# Fitting a small helical binder to a DUF1905 protein

A phenylalanine sat beside a glycine in a loop of the target, a bacterial DUF1905 domain-containing protein, and side chains from an 80-residue minibinder gathered around its ring. The rest of the site included a tryptophan-rich aromatic patch and a scattering of polar and charged residues.

Target sequence: MRFEFTAPLWEWSARAEWFFVTVPDEASADIREIPRPPRGFGSVRVSVRVGGSSWTTSIFPDSTVGCYVLPIKKAVRVAEGLAEGGEVAVSLTVLDL

Starting binder sequence: MSERLKKIFKELDEFAKSKGYKDIKEMIEDSKKDTEIDVEGFSTYEIFIAFLVAKIFKKLGLEGDVNELIEEAIEYVRSQ

Structure prediction before any mutation:
Amino acid sequence: MRFEFTAPLWEWSARAEWFFVTVPDEASADIREIPRPPRGFGSVRVSVRVGGSSWTTSIFPDSTVGCYVLPIKKAVRVAEGLAEGGEVAVSLTVLDL
Amino acid sequence: MSERLKKIFKELDEFAKSKGYKDIKEMIEDSKKDTEIDVEGFSTYEIFIAFLVAKIFKKLGLEGDVNELIEEAIEYVRSQ
């Protein structure tokens, strides 16, 4: 199951150099409804594409906003020229269904 | 372990119990089965722990630098 969205890149205030995008409300709700075995912290394994970069990671729930957050590692930020506050076009595929 | 970290881990244990685990240690062990390194050499479960620590830090009104407490928590989890 694949999701496409655009969201702003943000740096976490509690720890410098940790960057994320928030998976928007609609996509987060759809992902939450996907039937799967419960596991650990409720993280979801995903394949991600941003521009020319692709990698595997997990998204995890942020109960404060009811959405998933997606970590964006430095290698991708550098390769794609991403900056805080910039919009990131994301293609996200849920794995292990 | 510091006094602040002890307070944080009490809350983490309650969180884990609310999810059907014995304690936070059991929850982390279950999460390590799908460990991935995602951000600056940290695994997904370490990033999630950091988010919980920051949330609990704010909830409890603890003083000091939350990033220092996050570092202590991750080091503790890694040593277990």

Every structure and every change in binding described here was computed rather than measured. Each mutant carried substitutions in the binder and was compared with the working design, meaning the best design up to that point. Substitutions were carried forward only when predicted binding improved.

## The target's G40 and F41 loop

The first mutant combined M to E at position 27, in helix 2, with F to M at position 48, in helix 3. Both original residues lay against the target's F41, and F48 also reached target F60 and P61. Compared with the starting design, the pair was predicted to preserve affinity, and it was not kept. E27 touched target G40 and F41 and hydrogen-bonded to the F41 backbone, while M48 met target F41, S43 and F60. Both positions still covered F41, which may explain why little changed.

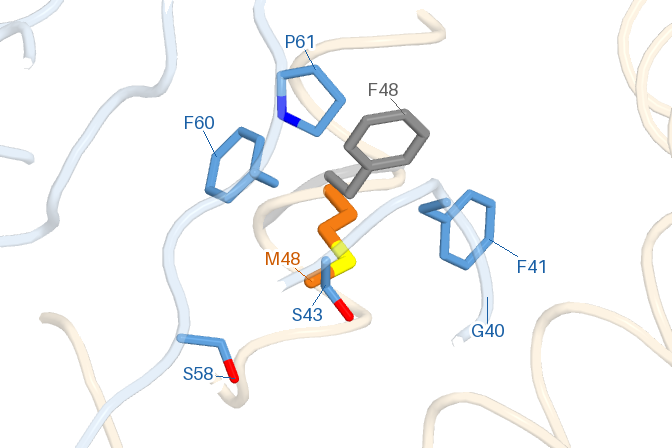
F to M at position 48, with the old side chain in gray, the new one in orange, and target residues including F41, S43, F60 and P61 in blue. In every panel, a dashed line is a polar contact in that particular model; the text follows the consensus of the predictions, so the two can differ.

Next came D to P at position 30, where the helix 2 aspartate had hydrogen-bonded to the backbone of target G40. The call for this substitution was that predicted binding went down. P30 made no lasting target contact, and the binder's Y21 lost its own bond to G40. Proline lacks both a polar side chain and a backbone amide hydrogen, so it may have unsettled the helix as well as removing a bond.

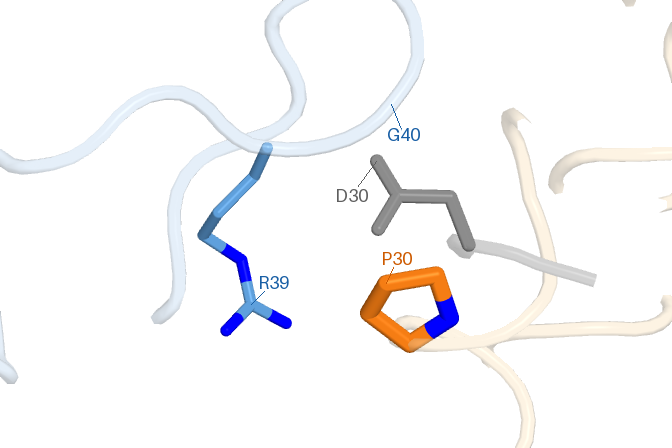
D to P at position 30, beside target R39 and G40.

## The aromatic patch and its polar rim

I to M at position 47, in helix 3, was paired with E to D at position 71, in helix 4. I47 had rested on target W18, F20 and F60, and E71 had formed a salt bridge with target R15. Predicted binding improved, and both substitutions entered the working design. M47 kept those aromatic partners and added target P71, D71 retained the salt bridge, and the binder's F51 gained contact with target D62. The longer, unbranched methionine plausibly fitted the patch better, although its contribution was not isolated.

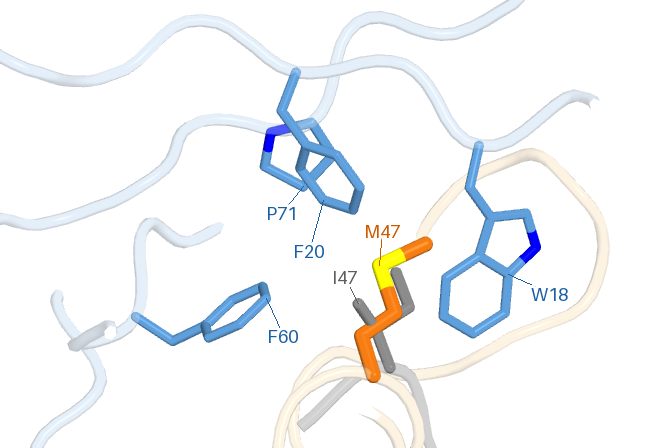
I to M at position 47, among target W18, F20, F60 and P71.

In the binder loop between helices 2 and 3, E to T at position 36 accompanied E to W at position 40. E36 had made a salt bridge with target R45, whereas E40 only grazed target K74 and R77. Relative to the working design, this mutant was predicted to reduce affinity. W40 lay against target E17, W18 and F19 and bonded to the E17 backbone, but T36 had no stable partner, and the binder's D38 lost its hydrogen bond to target T57. The new aromatic contacts may not have repaid the disturbance to the loop.

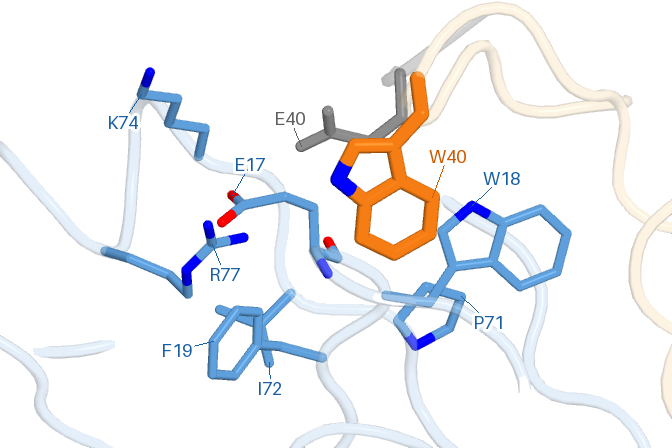
E to W at position 40, with target E17, W18, F19, K74 and R77.

D to I at position 71 replaced the acid that paired with target R15. Here the prediction was flat binding, so D71 stayed. I71 scarcely reached the arginine, and the salt bridge between binder D34 and target R39 also disappeared. Neither ion pair seemed essential, perhaps because water competes effectively for charges at the edge of an interface.

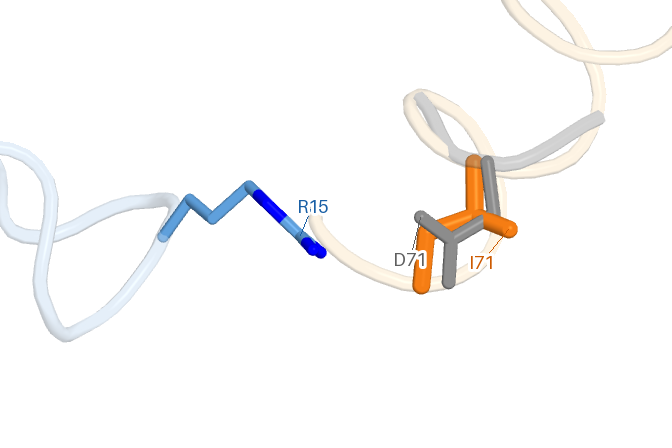
D to I at position 71, next to target R15.

Another mutant joined F to L at position 42, in the loop, with N to W at position 67, in helix 4. F42 had leaned on target W18, and N67 had hydrogen-bonded to target R15. Modelled binding deteriorated sharply against the working design. L42 still met W18, but W67 only brushed target A14 and R15, and the binder's T44 lost contact with target F60. Giving up either an aromatic pairing or a compact hydrogen-bonding residue could have been costly, and the two effects could not be separated.

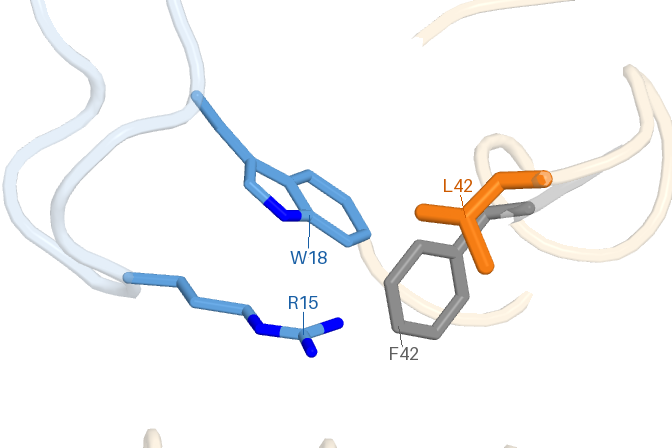
F to L at position 42, near target R15 and W18.

F to Y at position 51 added a hydroxyl to a helix 3 ring surrounded by target W10, W12, F20, F60 and D62. This substitution alone was predicted to reduce affinity greatly. Y51 formed a hydrogen bond with D62 and remained against W12 and F60, but lost W10 and F20. Accommodating the hydroxyl probably drew the ring out of its hydrophobic seat, at a price the new bond could not cover.

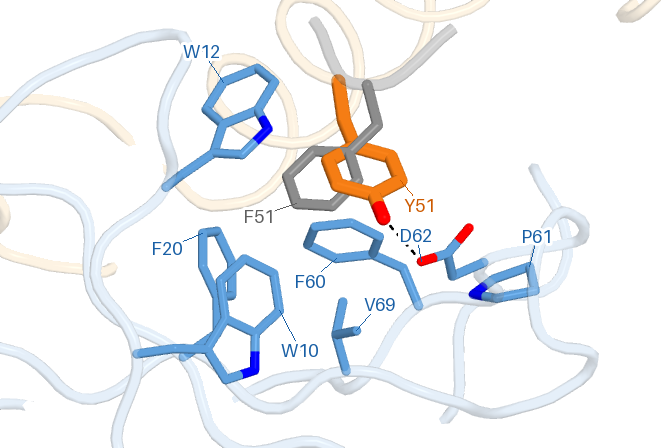
F to Y at position 51, among target W10, W12, F20, F60 and D62.

E to G at position 11, in helix 1, came with M to A at position 47. E11 had no persistent target contact, while M47 spanned target W18, F20, F60 and P71. The computed call was that binding fell steeply. G11 made no lasting contact either, A47 just skimmed W18, and binder D30 and D38 lost their hydrogen bonds to the target. Lost packing may have mattered in this version of the binder, but glycine can also destabilize a helix without ever touching the target.

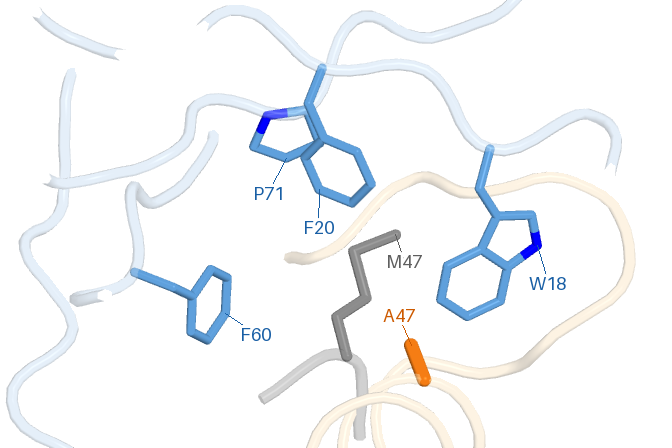
M to A at position 47, facing target W18, F20, F60 and P71.

## The binder's central loop and neighboring helices

E to Y at position 40 was tried with Y to E at position 45, in helix 3. E40 had been in marginal contact with target K74 and R77, and Y45 had rested on target F41. Predicted binding held steady, and neither substitution was retained. Y40 touched target W18 and K73 and hydrogen-bonded to target R77 and the backbones of F19 and I72. E45 stayed on F41 and bonded to target S43. Losses elsewhere, including the contact of binder F51 with target D62, may have offset these additions.

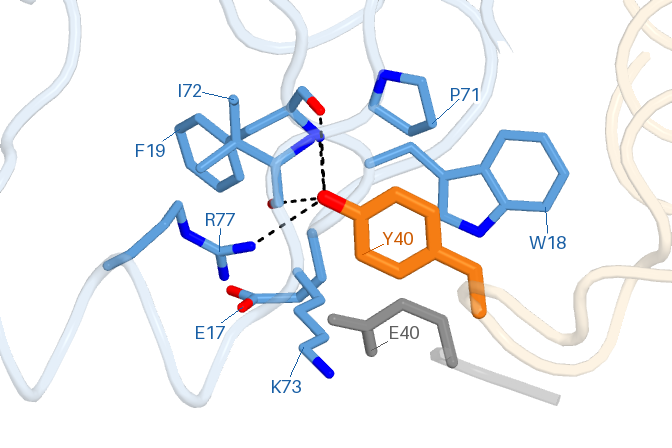
E to Y at position 40, with target W18, F19, I72, K73 and R77.

Within helix 3, T to D at position 44 was combined with M to A at position 47. T44 had touched target F41, S58 and F60, and M47 had covered the aromatic patch and target P71. The mutant was predicted to have far lower affinity than the working design. The binder shifted on the target, leaving D44 without a steady partner and A47 touching only W18, and its bonds to target G40 and R45 were lost. A charge near F60 and a smaller hydrophobic side chain could both have encouraged the move.

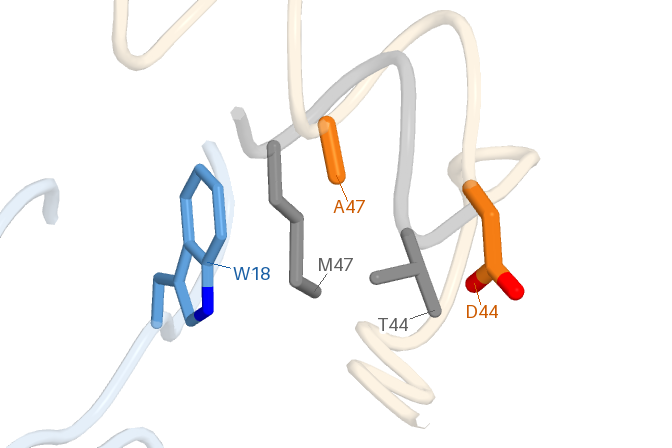
M to A at position 47 and T to D at position 44, with target W18 and the old binder overlaid on the new pose.

The next pairing was E to P at position 36 and F to S at position 51. E36 had paired with target R45, and F51 had sat among the target's aromatic rings. The call this time was that predicted binding dropped. P36 had no stable target contact, and S51 retained only target W12. Serine probably left the hydrophobic pocket underfilled, although the proline in the loop may have shared responsibility.

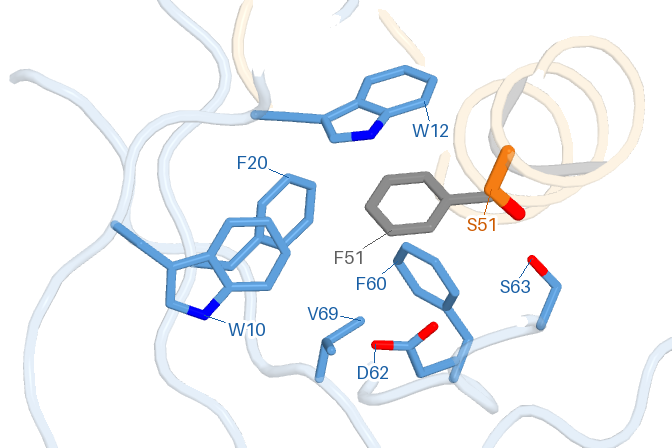
F to S at position 51, with target W10, W12, F20 and F60.

M to E at position 27 returned, now with D to G at position 34 in the loop. M27 had lain against target F41, and D34 had formed a salt bridge with target R39. Computed binding deteriorated relative to the working design. E27 again bonded to the F41 backbone, while G34 hardly reached target R39 or R45. Earlier mutants had tolerated both E27 and loss of that salt bridge, so extra loop flexibility from glycine was a plausible, unproven cause.

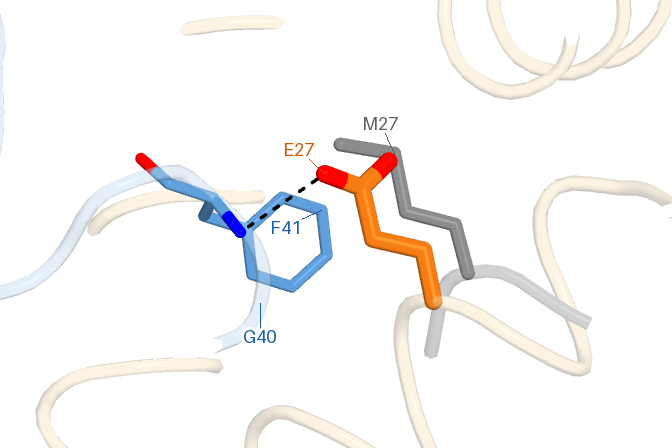
M to E at position 27, beside target G40 and F41.

## Helix 3 against the target's F41 and F60

F to A at position 48 removed a ring that had touched target F41, F60 and P61. This substitution was predicted to enhance affinity, and A48 joined the working design. Alanine still reached F41 and F60. Binder I24 and I28 gained contact with F41, and binder I37 with target T57, although the salt bridge to target R45 and the D38 hydrogen bond to T57 were lost. The smaller side chain probably relieved crowding and let its neighbors close around the target's ring.

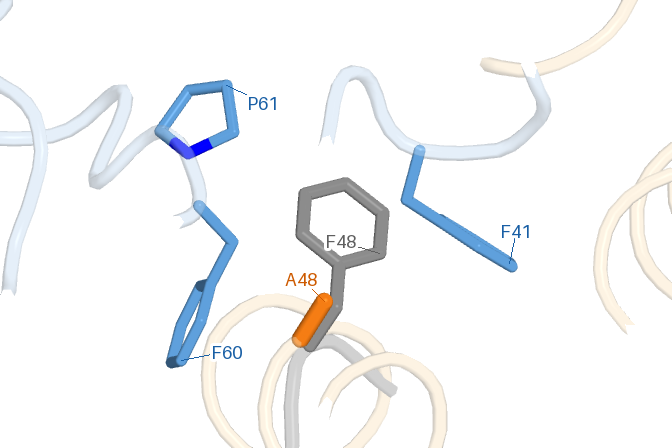
F to A at position 48, with target F41, F60 and P61.

On this new background, I to Y at position 37 accompanied M to A at position 47. The loop residue I37 had rested on target T56 and T57, and M47 on target W18, F20, F60 and P71. The prediction came out flat, so I37 and M47 remained. Y37 made no lasting contact, but A47 reached both W18 and F60, and binder E36 and D38 recovered their bonds to target R45 and T57. The cost of alanine at position 47 thus appeared to depend on context, whether the neighboring A48 or the accompanying substitution.

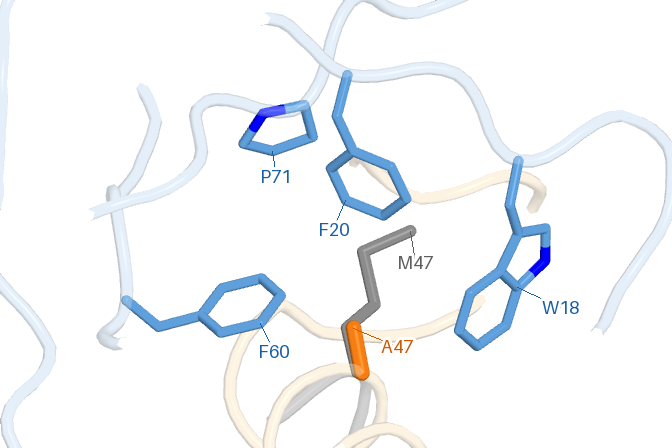
M to A at position 47, shown against target W18, F20, F60 and P71.

T to D at position 44 was then paired with A to L at position 48. T44 had touched target S58 and F60, and A48 had touched target F41 and F60. Predicted binding deteriorated greatly. D44 hydrogen-bonded to S58 but left F60, while L48 kept the same partners as alanine. Both mutants containing D44 fared very poorly, suggesting that a partly buried carboxylate was unwelcome, though renewed bulk at position 48 could also have contributed.

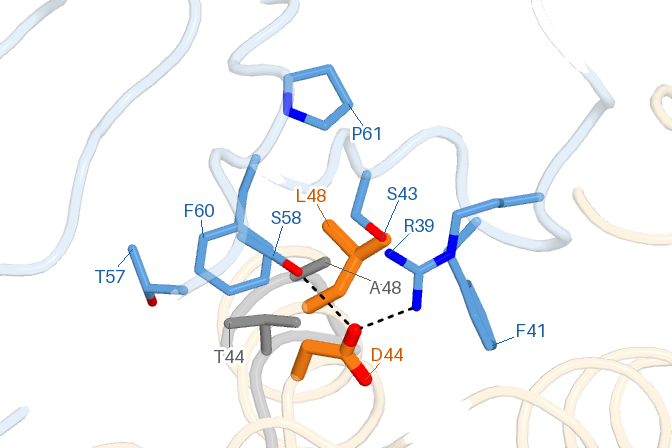
T to D at position 44 and A to L at position 48, near target F41, S43, S58 and F60.

## Around the target's G40, F41 and S43

M to D at position 27 came with D to E at position 71. M27 had covered target G40 and F41, and D71 had paired with target R15. Compared with the working design, this mutant was expected to lose a great deal of affinity. E71 preserved the salt bridge. D27 touched F41 and bonded to the G40 backbone, but binder Y21 and D30 lost their bonds there, and binder I28 left F41. The short, charged aspartate may have disrupted the arrangement around this loop, although it was not tested alone.

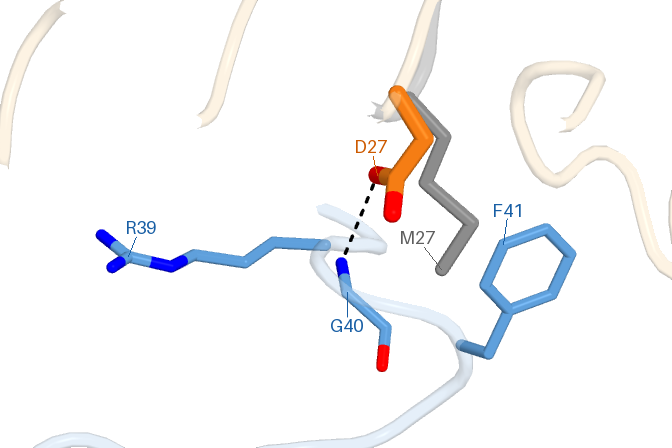
M to D at position 27, with target R39, G40 and F41 and the old binder overlaid on the new pose.

D to G at position 38, in the loop, was combined with I to Y at position 49, in helix 3. By then D38 had no steady target partner, while I49 touched target F41. The call was that predicted binding went up, and both substitutions were carried forward. Y49 lay against F41, and G38 lightly brushed target T57, P71 and K73. Binder S31 gained a hydrogen bond to the F41 backbone, and binder D34 bonded to target S43 and S58. Glycine may have let the loop resettle, or tyrosine may have offered F41 a better surface.

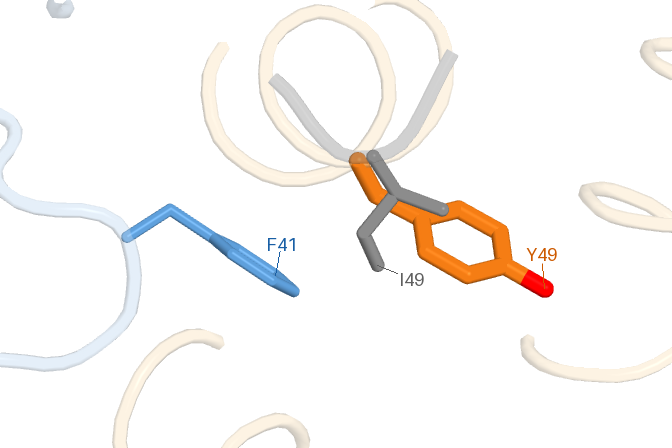
I to Y at position 49, beside target F41.

D to A at position 34 was tried with A to F at position 48. D34 had held the hydrogen bonds to target S43 and S58, and A48 had met target F41 and F60. Modelled binding weakened against the working design. A34 only grazed target G40 and S43. F48 regained target P61, but binder I24 and I28 came away from F41. That reversal fitted the idea of crowding at position 48, though the lost hydrogen bonds could also have mattered.

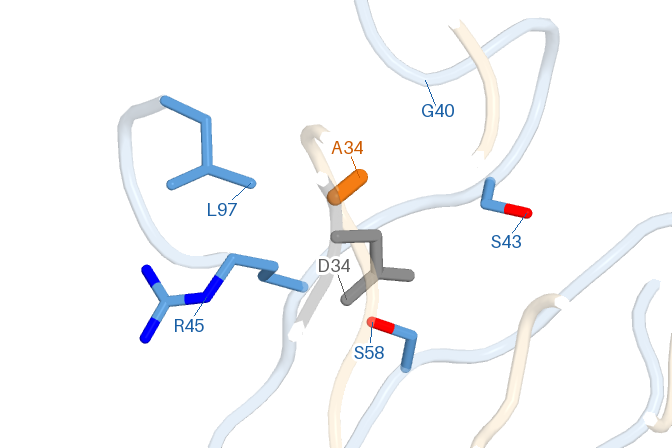
D to A at position 34, with target G40, S43, R45 and S58.

Y to F at position 21 removed the hydroxyl from a binder loop residue that had hydrogen-bonded to the backbone of target G40. The substitution was predicted to preserve affinity, and Y21 was left in place. F21 rested against G40, as did binder S31, which lost its bond to the target's F41 backbone. Close packing apparently made up for the missing hydrogen bonds.

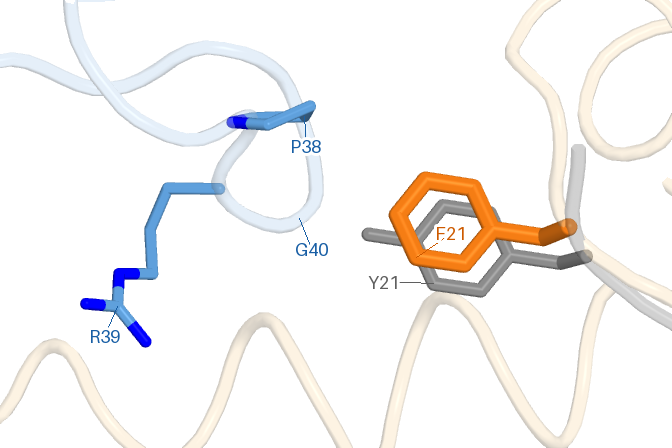
Y to F at position 21, near target P38, R39 and G40.

## The whole interface

The best design overall carried G38, M47, A48, Y49 and D71. It was predicted to bind far better than the starting design, and its interface was modelled with confidence.

Final binder sequence: MSERLKKIFKELDEFAKSKGYKDIKEMIEDSKKDTEIGVEGFSTYEMAYAFLVAKIFKKLGLEGDVNELIDEAIEYVRSQ

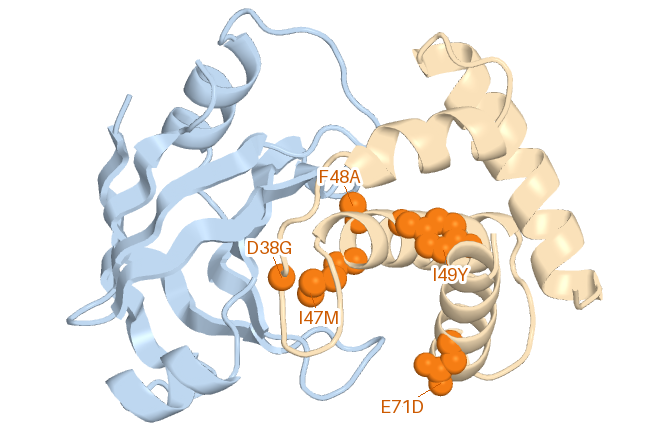
The final complex, with the target in pale blue, the binder in pale orange, and side chains that differ from the start as orange spheres.

The predictions favored a binder that enclosed the target's F41 without crowding it. Binder I24, M27, I28, Y49 and L52 supplied the surrounding surface, with a small alanine at position 48, the only substitution shown to help on its own. Polar side chains lined this region, with binder D30 and S31 bonding to the target loop's backbone and D34 to target S43 and S58. A glycine at binder position 38 was favored in combination with Y49.

On the target's aromatic patch, the predictions favored phenylalanine at binder position 51 and a flexible hydrophobic methionine at 47, although alanine at 47 was tolerated in one setting. Paired substitutions also suggested keeping the binder's aromatic F42, neutral T44 and hydrogen-bonding N67. Binder positions 21 and 71 accepted nonpolar replacements with little predicted change.

The clearest choices to avoid in the binder were tyrosine at position 51, proline at 30 and phenylalanine at 48. Aspartate at 27 or 44, serine at 51 and removal of the acids at 34 or 36 also appeared in weaker predicted binders, but only alongside other substitutions.